Q: The target is a bacterial hemerythrin-like domain-containing protein: METISNYLASDHRQCDDYFAMAEEFAAKQDWPATTASFEQFHSAMAHHFGMEEQVLFPAFERETGNTMGPTRMMRMEHEQMRDLFTHMAAAVAAQDADEYAGLSETLLIMLQQHNLKEEQVLYPMSDQALGARVPELLKQMKEAPGSAG

The starting design is a 63-residue minibinder: MSINYEELEELIEELLEAGMDAEVIEMFMGIDNPEFQEMFVKVLKKQLEKLKKKKKKKKKKKR

Where do they meet?

A: The binder's second and third helices cover a hydrophobic patch that includes target Phe60, Pro70, Met73, Met74, Val121 and Met125. Polar target residues such as Thr64, Lys117, Gln120 and Gln128 also take part. Every structure and effect on binding here comes from computation, not experiment. Each mutant is made from, and compared with, the best binder design so far, the incumbent.

Q: Suppose I say D21P would impair recognition of the target. True?

A: Not true; predicted recognition stays about steady. The binder's loop residue Asp21 only grazes target Gln113, while proline rests against target Leu116. That new contact brings no clear benefit, so the starting design stays.

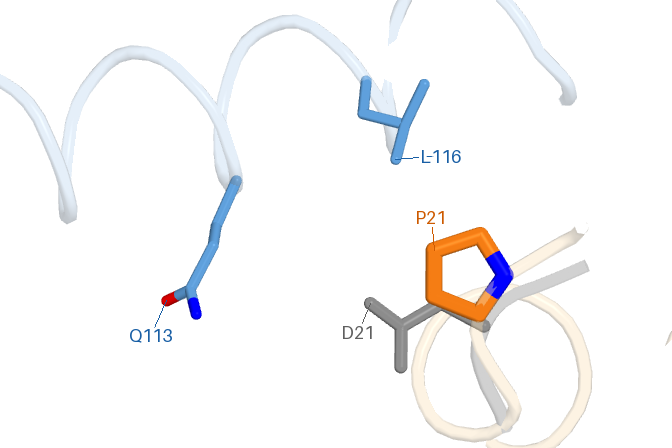
D21P near target Gln113 and Leu116, with the old side chain gray, the new one orange and target residues blue. Throughout, dashed lines are the polar contacts of just the one model drawn; the text goes by what most predictions agree on, which may be fewer bonds.

Q: Would the F40L mutant outcompete the incumbent for the target?

A: Yes, it is predicted to, and F40L is carried forward. In the binder's third helix, Phe40 contacts target Val121 and Met125; leucine keeps only Met125, and binder Val24 also loses Val121. The smaller hydrophobic side chain may fit more comfortably, but the contacts alone don't explain the gain.

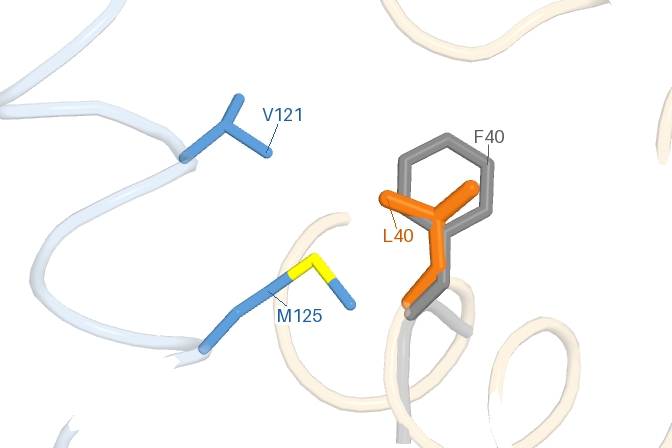
F40L beside target Val121 and Met125.

Q: Does V24D weaken or strengthen the association with the target?

A: It greatly weakens the predicted association. Val24, in the binder's second helix, lies against target Leu116 and Lys117, and with aspartate the binder has no reliable placement. Valine probably meets the hydrocarbon part of that lysine, where a carboxylate would be costly to bury.

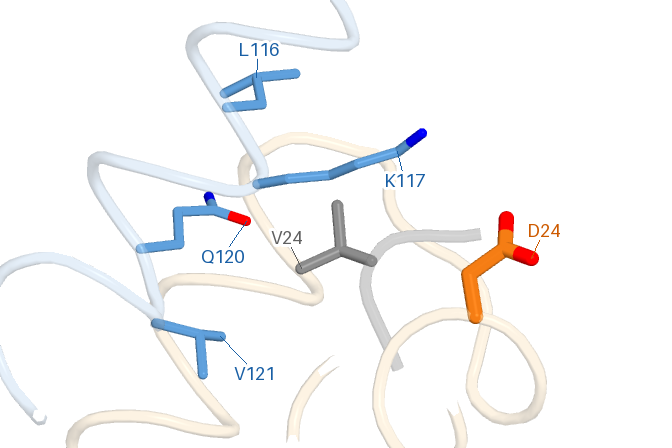
V24D laid onto the earlier design's pose, with target Leu116, Lys117, Gln120 and Val121.

Q: How would L44V change the binder's engagement with the target?

A: It sharply weakens modelled engagement. Binder Leu44 only brushes target Val121, yet valine leaves the binding arrangement uncertain. So faint a contact can't explain that; perhaps the shorter, beta-branched side chain disturbs the third helix or the binder's own packing.

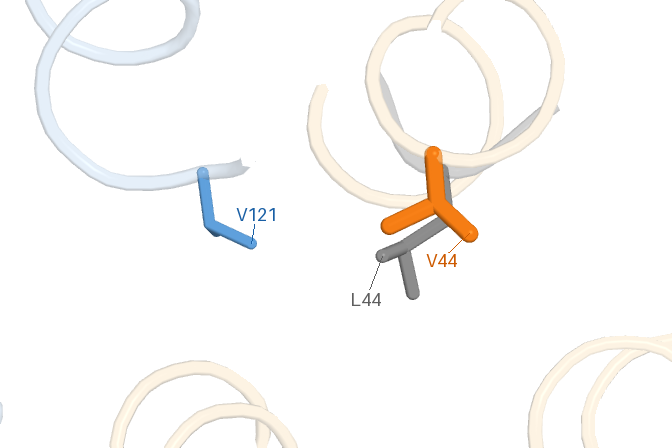
L44V next to target Val121.

Q: Is the F28D mutant a stronger binder than the incumbent?

A: No, it is predicted to be far weaker. Phe28, in the binder's second helix, presses against target Val121, whereas the aspartate mutant yields no trustworthy complex. A short, charged group is presumably a poor replacement for an aromatic ring on this nonpolar surface.

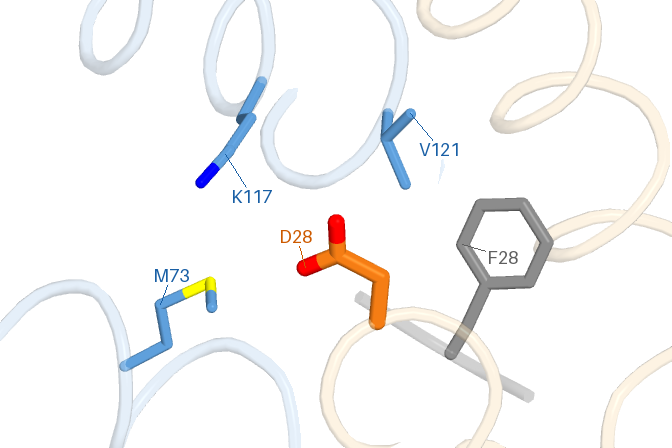
F28D among target Met73, Lys117 and Val121.

Q: E23R would impair recognition of the target. True?

A: Not true; computed recognition holds roughly level. Binder Glu23 forms a salt bridge with target Lys117 but sits near the like-charged target Glu77. Arginine instead contacts and hydrogen-bonds to target Gln113. The gains and losses may cancel, and the incumbent keeps glutamate.

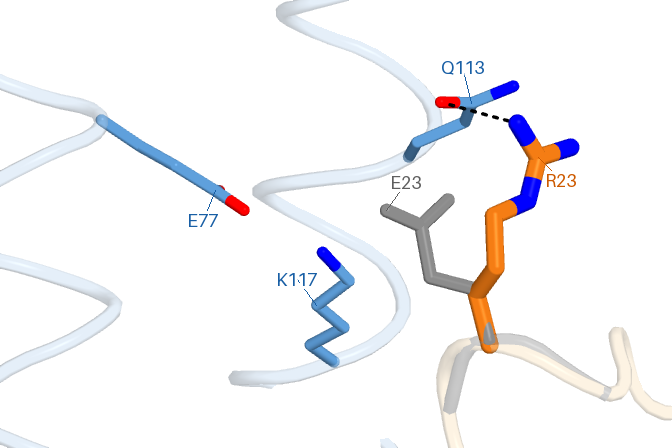
E23R with target Glu77, Gln113 and Lys117.

Q: Would a mutant combining D21G, M27L and L44I outcompete the incumbent?

A: No, it is expected to lose badly. Binder Met27 reaches target Pro70, Met73, Met74 and Lys117, while binder Asp21 and Leu44 make only glancing contacts. The mutant cannot be placed with confidence. Losing methionine's flexible reach is a plausible cause, as is another beta-branched residue at position 44, but no substitution is isolated.

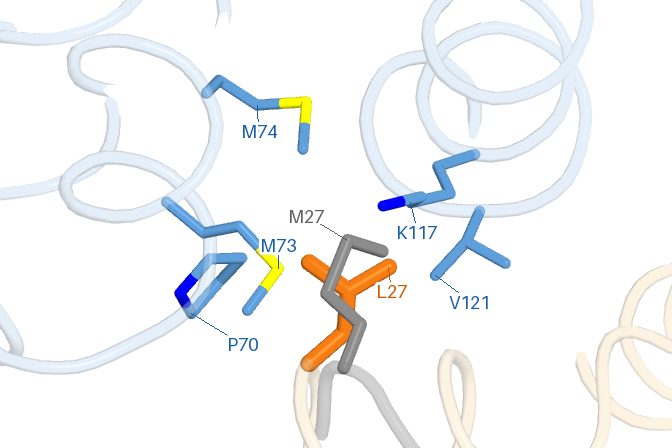
M27L among target Pro70, Met73, Met74, Lys117 and Val121.

Q: Does F36M weaken or strengthen the association?

A: It strengthens the predicted association and joins F40L in the incumbent. Phe36, in the binder's third helix, touches target Phe60, Thr64 and Met125. Methionine keeps the first two, and binder Asp21 gains a hydrogen bond to target Gln113. A flexible chain in place of a rigid ring may let the binder settle better.

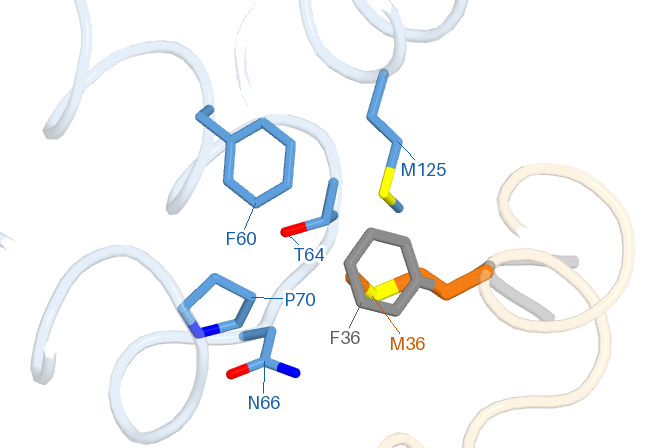
F36M with target Phe60, Thr64, Asn66, Pro70 and Met125.

Q: How would V24I change engagement?

A: It leaves modelled engagement essentially unchanged, so valine stays. Isoleucine meets the same target residues, Leu116 and Lys117, although binder Asp21 loses its hydrogen bond. The position appears to have room for a slightly larger hydrophobic side chain.

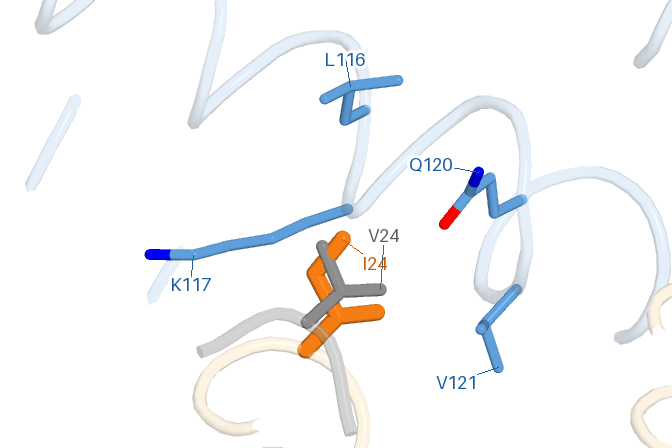
V24I beside target Leu116, Lys117, Gln120 and Val121.

Q: Is the mutant with M27W, K42Y and V43L a stronger binder than the incumbent?

A: No, its predicted binding is far weaker. Tryptophan at 27 trades target Met73 for Val121, leucine at 43 loses Val121, and position 42 skims target Gln128 either way. Binder Ile31 and Met36 gain contacts, but binder Phe28 loses target Pro70, Leu122 and Met125. Added bulk may displace that ring, though the blame can't be assigned to one substitution.

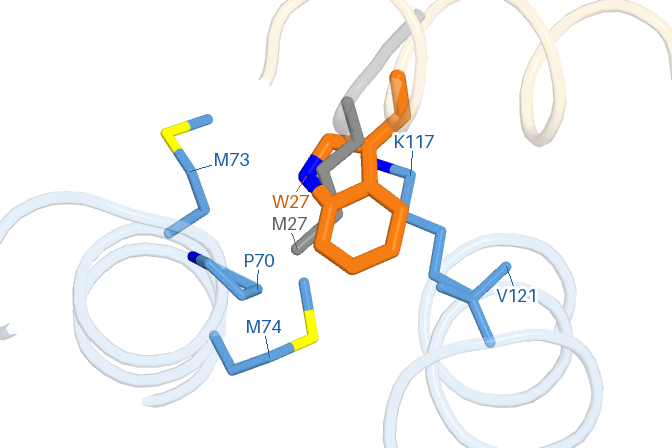
M27W among target Pro70, Met73, Met74, Lys117 and Val121.

Q: Would the M39I mutant outcompete the incumbent?

A: Yes, by prediction it would, and it becomes the incumbent. Met39, in the binder's third helix, lies against target Gln128 and Ala129. Isoleucine keeps both and adds target Met125, while binder Met36 now reaches Ala129 too. The branched side chain seems to fill this space more snugly.

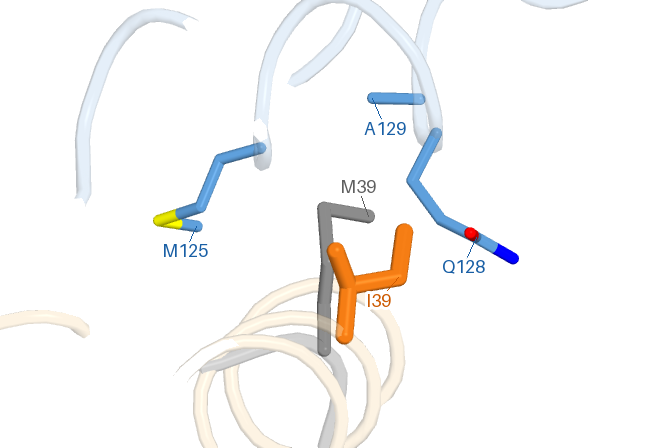
M39I beside target Met125, Gln128 and Ala129.

Q: Do F28L, M36K and L44M together weaken or strengthen the association?

A: They weaken the computed association. Binder Phe28 spans target Pro70, Val121, Leu122 and Met125, but leucine retains only Val121. Lysine at 36 forms a salt bridge with target Glu63 while giving up target Phe60 and Ala129, and methionine at 44 makes no lasting contact. Lost hydrophobic coverage may outweigh both the bridge and new contacts from binder Asp21, Glu23 and Met27.

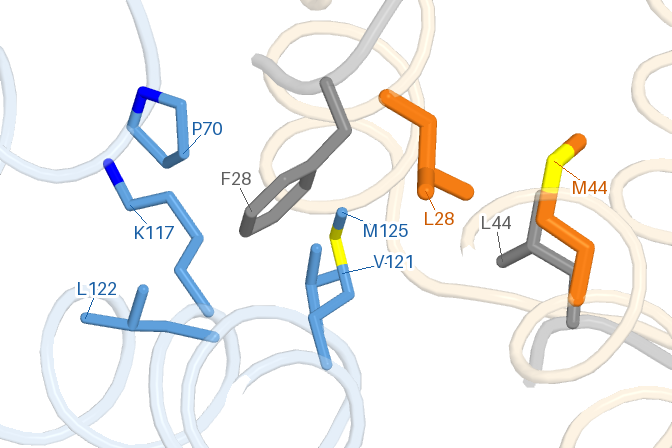
F28L and L44M with target Pro70, Lys117, Val121, Leu122 and Met125.

Q: How would D21A, I31Q and N33D together change engagement?

A: They weaken predicted engagement. All lie in binder loops. Ile31 rests on target Met125, whereas glutamine merely grazes target Pro70. Positions 21 and 33 lose their faint contacts with target Gln113 and Thr64, respectively. Losing isoleucine's nonpolar contact could matter, but the effects can't be separated.

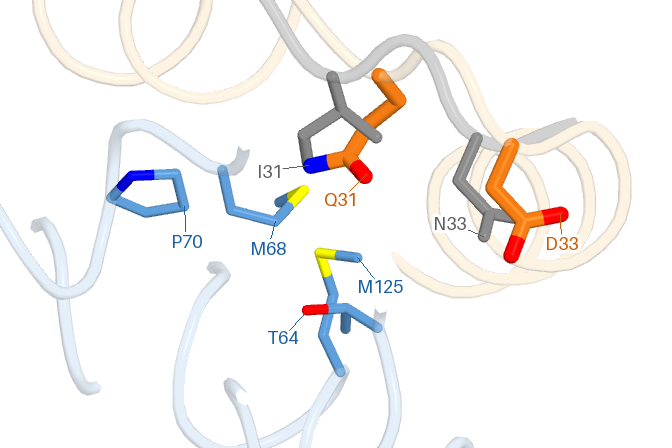
I31Q and N33D near target Thr64, Met68, Pro70 and Met125.

Q: Is the K58R mutant a stronger binder than the incumbent?

A: No, they are predicted to be about equivalent, and lysine stays. Position 58 lies far along the binder's third helix, where neither positively charged side chain holds a contact with the target.

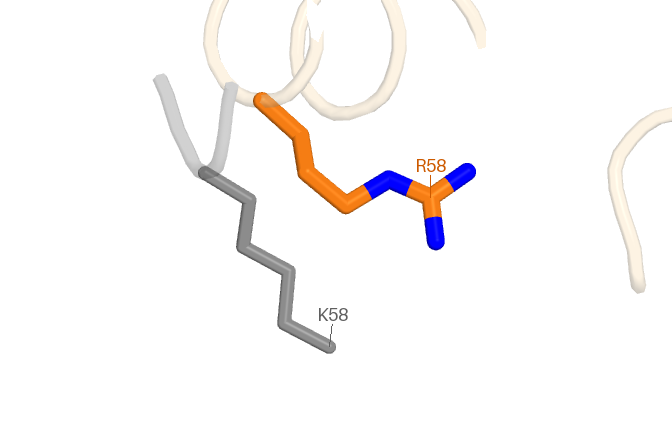
K58R, with no target residue close enough to draw.

Q: Combining E23D, E35K and K56A would impair recognition. True?

A: Not true; recognition is predicted to improve, and all three are carried forward. Aspartate at 23 gives up the salt bridge to target Lys117 but escapes the like charge of target Glu77. Position 35, previously without a stable partner, now forms a salt bridge with target Glu63, while position 56 stays off the interface. Binder Phe28 gains target Lys117 and loses target Met125, which binder Met36 picks up. Better charge matching is a reasonable explanation, though no single substitution can take the credit.

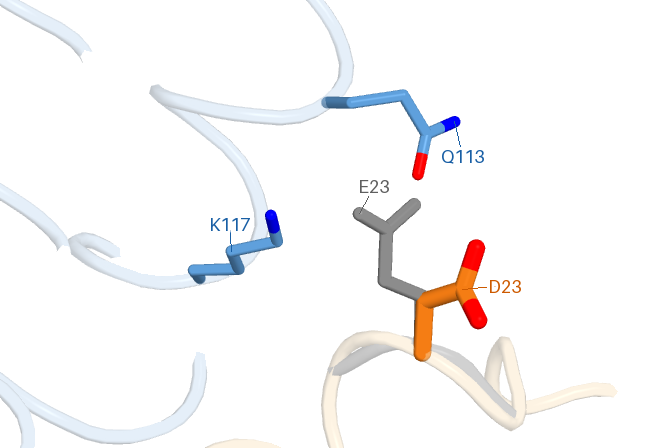
E23D near target Gln113 and Lys117.

Q: Would a mutant with N4D, V24S and N33D outcompete the incumbent?

A: No, it is expected to lose. Binder position 4 stays out of contact, and serine at 24 still meets target Lys117, although binder Phe28 no longer does. Aspartate at 33 loses asparagine's hydrogen bond to the backbone of target Thr64, perhaps because its side chain cannot donate one. That loss or the added polarity at 24 could contribute.

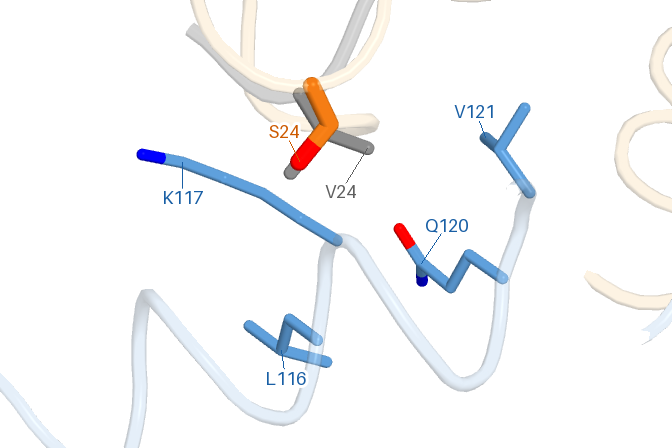
V24S beside target Leu116, Lys117, Gln120 and Val121.

Q: Does D21E weaken or strengthen the association?

A: It does neither in the prediction, so aspartate stays. The longer acid brushes target Leu116 as well as Gln113, while binder Met36 loses target Met125. As with proline earlier, this peripheral loop position seems to matter little.

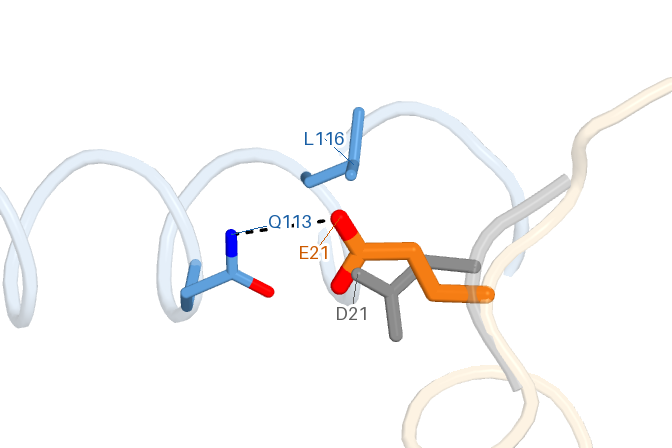
D21E near target Gln113 and Leu116.

Q: How would V24S alone change engagement?

A: It greatly weakens predicted engagement. Binder Val24 lies against target Lys117, and with serine no dependable binding arrangement emerges. Together with the aspartate and isoleucine results, this suggests that position 24 needs a hydrophobic side chain. The contacts don't explain why serine does less harm alongside N4D and N33D.

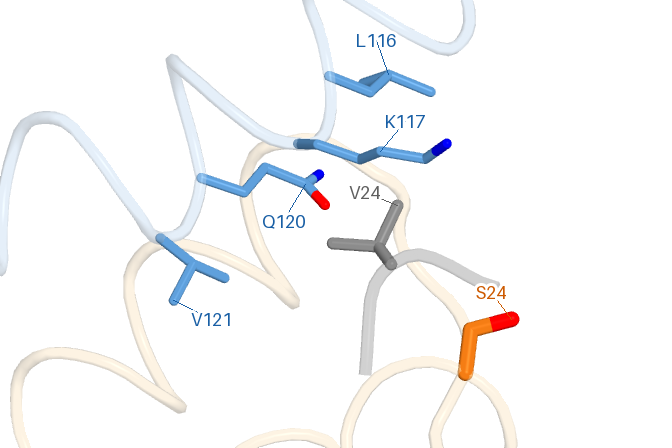
V24S laid onto the earlier design's pose, with target Leu116, Lys117, Gln120 and Val121.

Q: Is the E38R mutant a stronger binder than the incumbent?

A: No, its modelled binding is about the same, and the incumbent stands. Neither glutamate nor arginine at this third-helix position maintains a target contact, which probably explains why reversing the charge does so little.

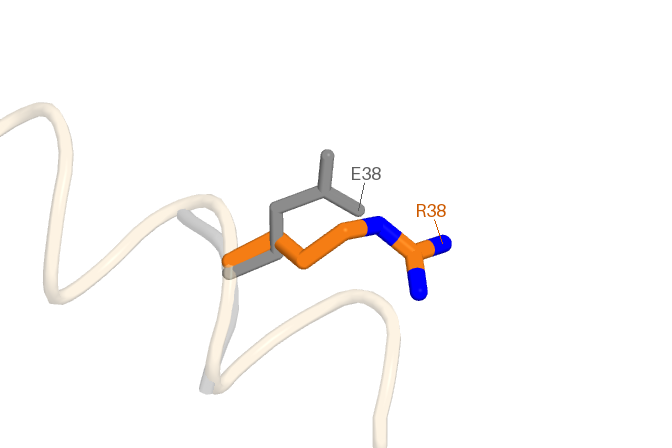
E38R, with no target residue near enough to show.

Q: Which design is best overall?

A: The one carrying E23D, E35K, F36M, M39I, F40L and K56A: MSINYEELEELIEELLEAGMDADVIEMFMGIDNPKMQEILVKVLKKQLEKLKKKKAKKKKKKR

It is predicted to bind far better than the starting design, and its interface is modelled with confidence.

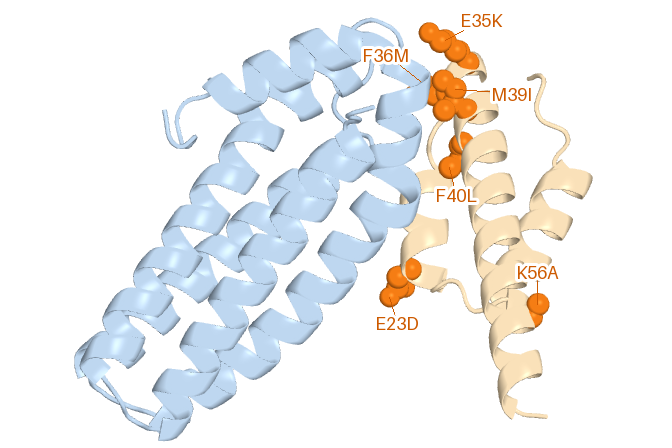
The whole final complex, with the target pale blue, the binder pale orange and side chains that differ from the start as orange spheres.

Q: What does this target want from a binder?

A: The predictions favor a closely fitted hydrophobic face across two helices. On the binder's second helix, that means valine or isoleucine at 24 against target Lys117, methionine at 27 reaching target Pro70, Met73 and Met74, and phenylalanine at 28 over target Pro70, Val121 and Leu122. On the third, they favor binder Met36, Ile39 and Leu40 around target Met125, with methionine and leucine preferred to the original aromatic rings. Binder Ile31 and Val43 complete that cluster.

At the rim, the favored design pairs binder Lys35 with target Glu63, while binder Asn33 and Gln47 hydrogen-bond to the backbones of target Thor64 and Gln120, although none of these is tested alone. Binder positions 21, 38 and 58 tolerate the single substitutions tried. The predictions argue against polar residues at 24, aspartate at 28 and valine at 44 and, less certainly because the evidence comes from combinations, against replacing binder Met27 or Ile31.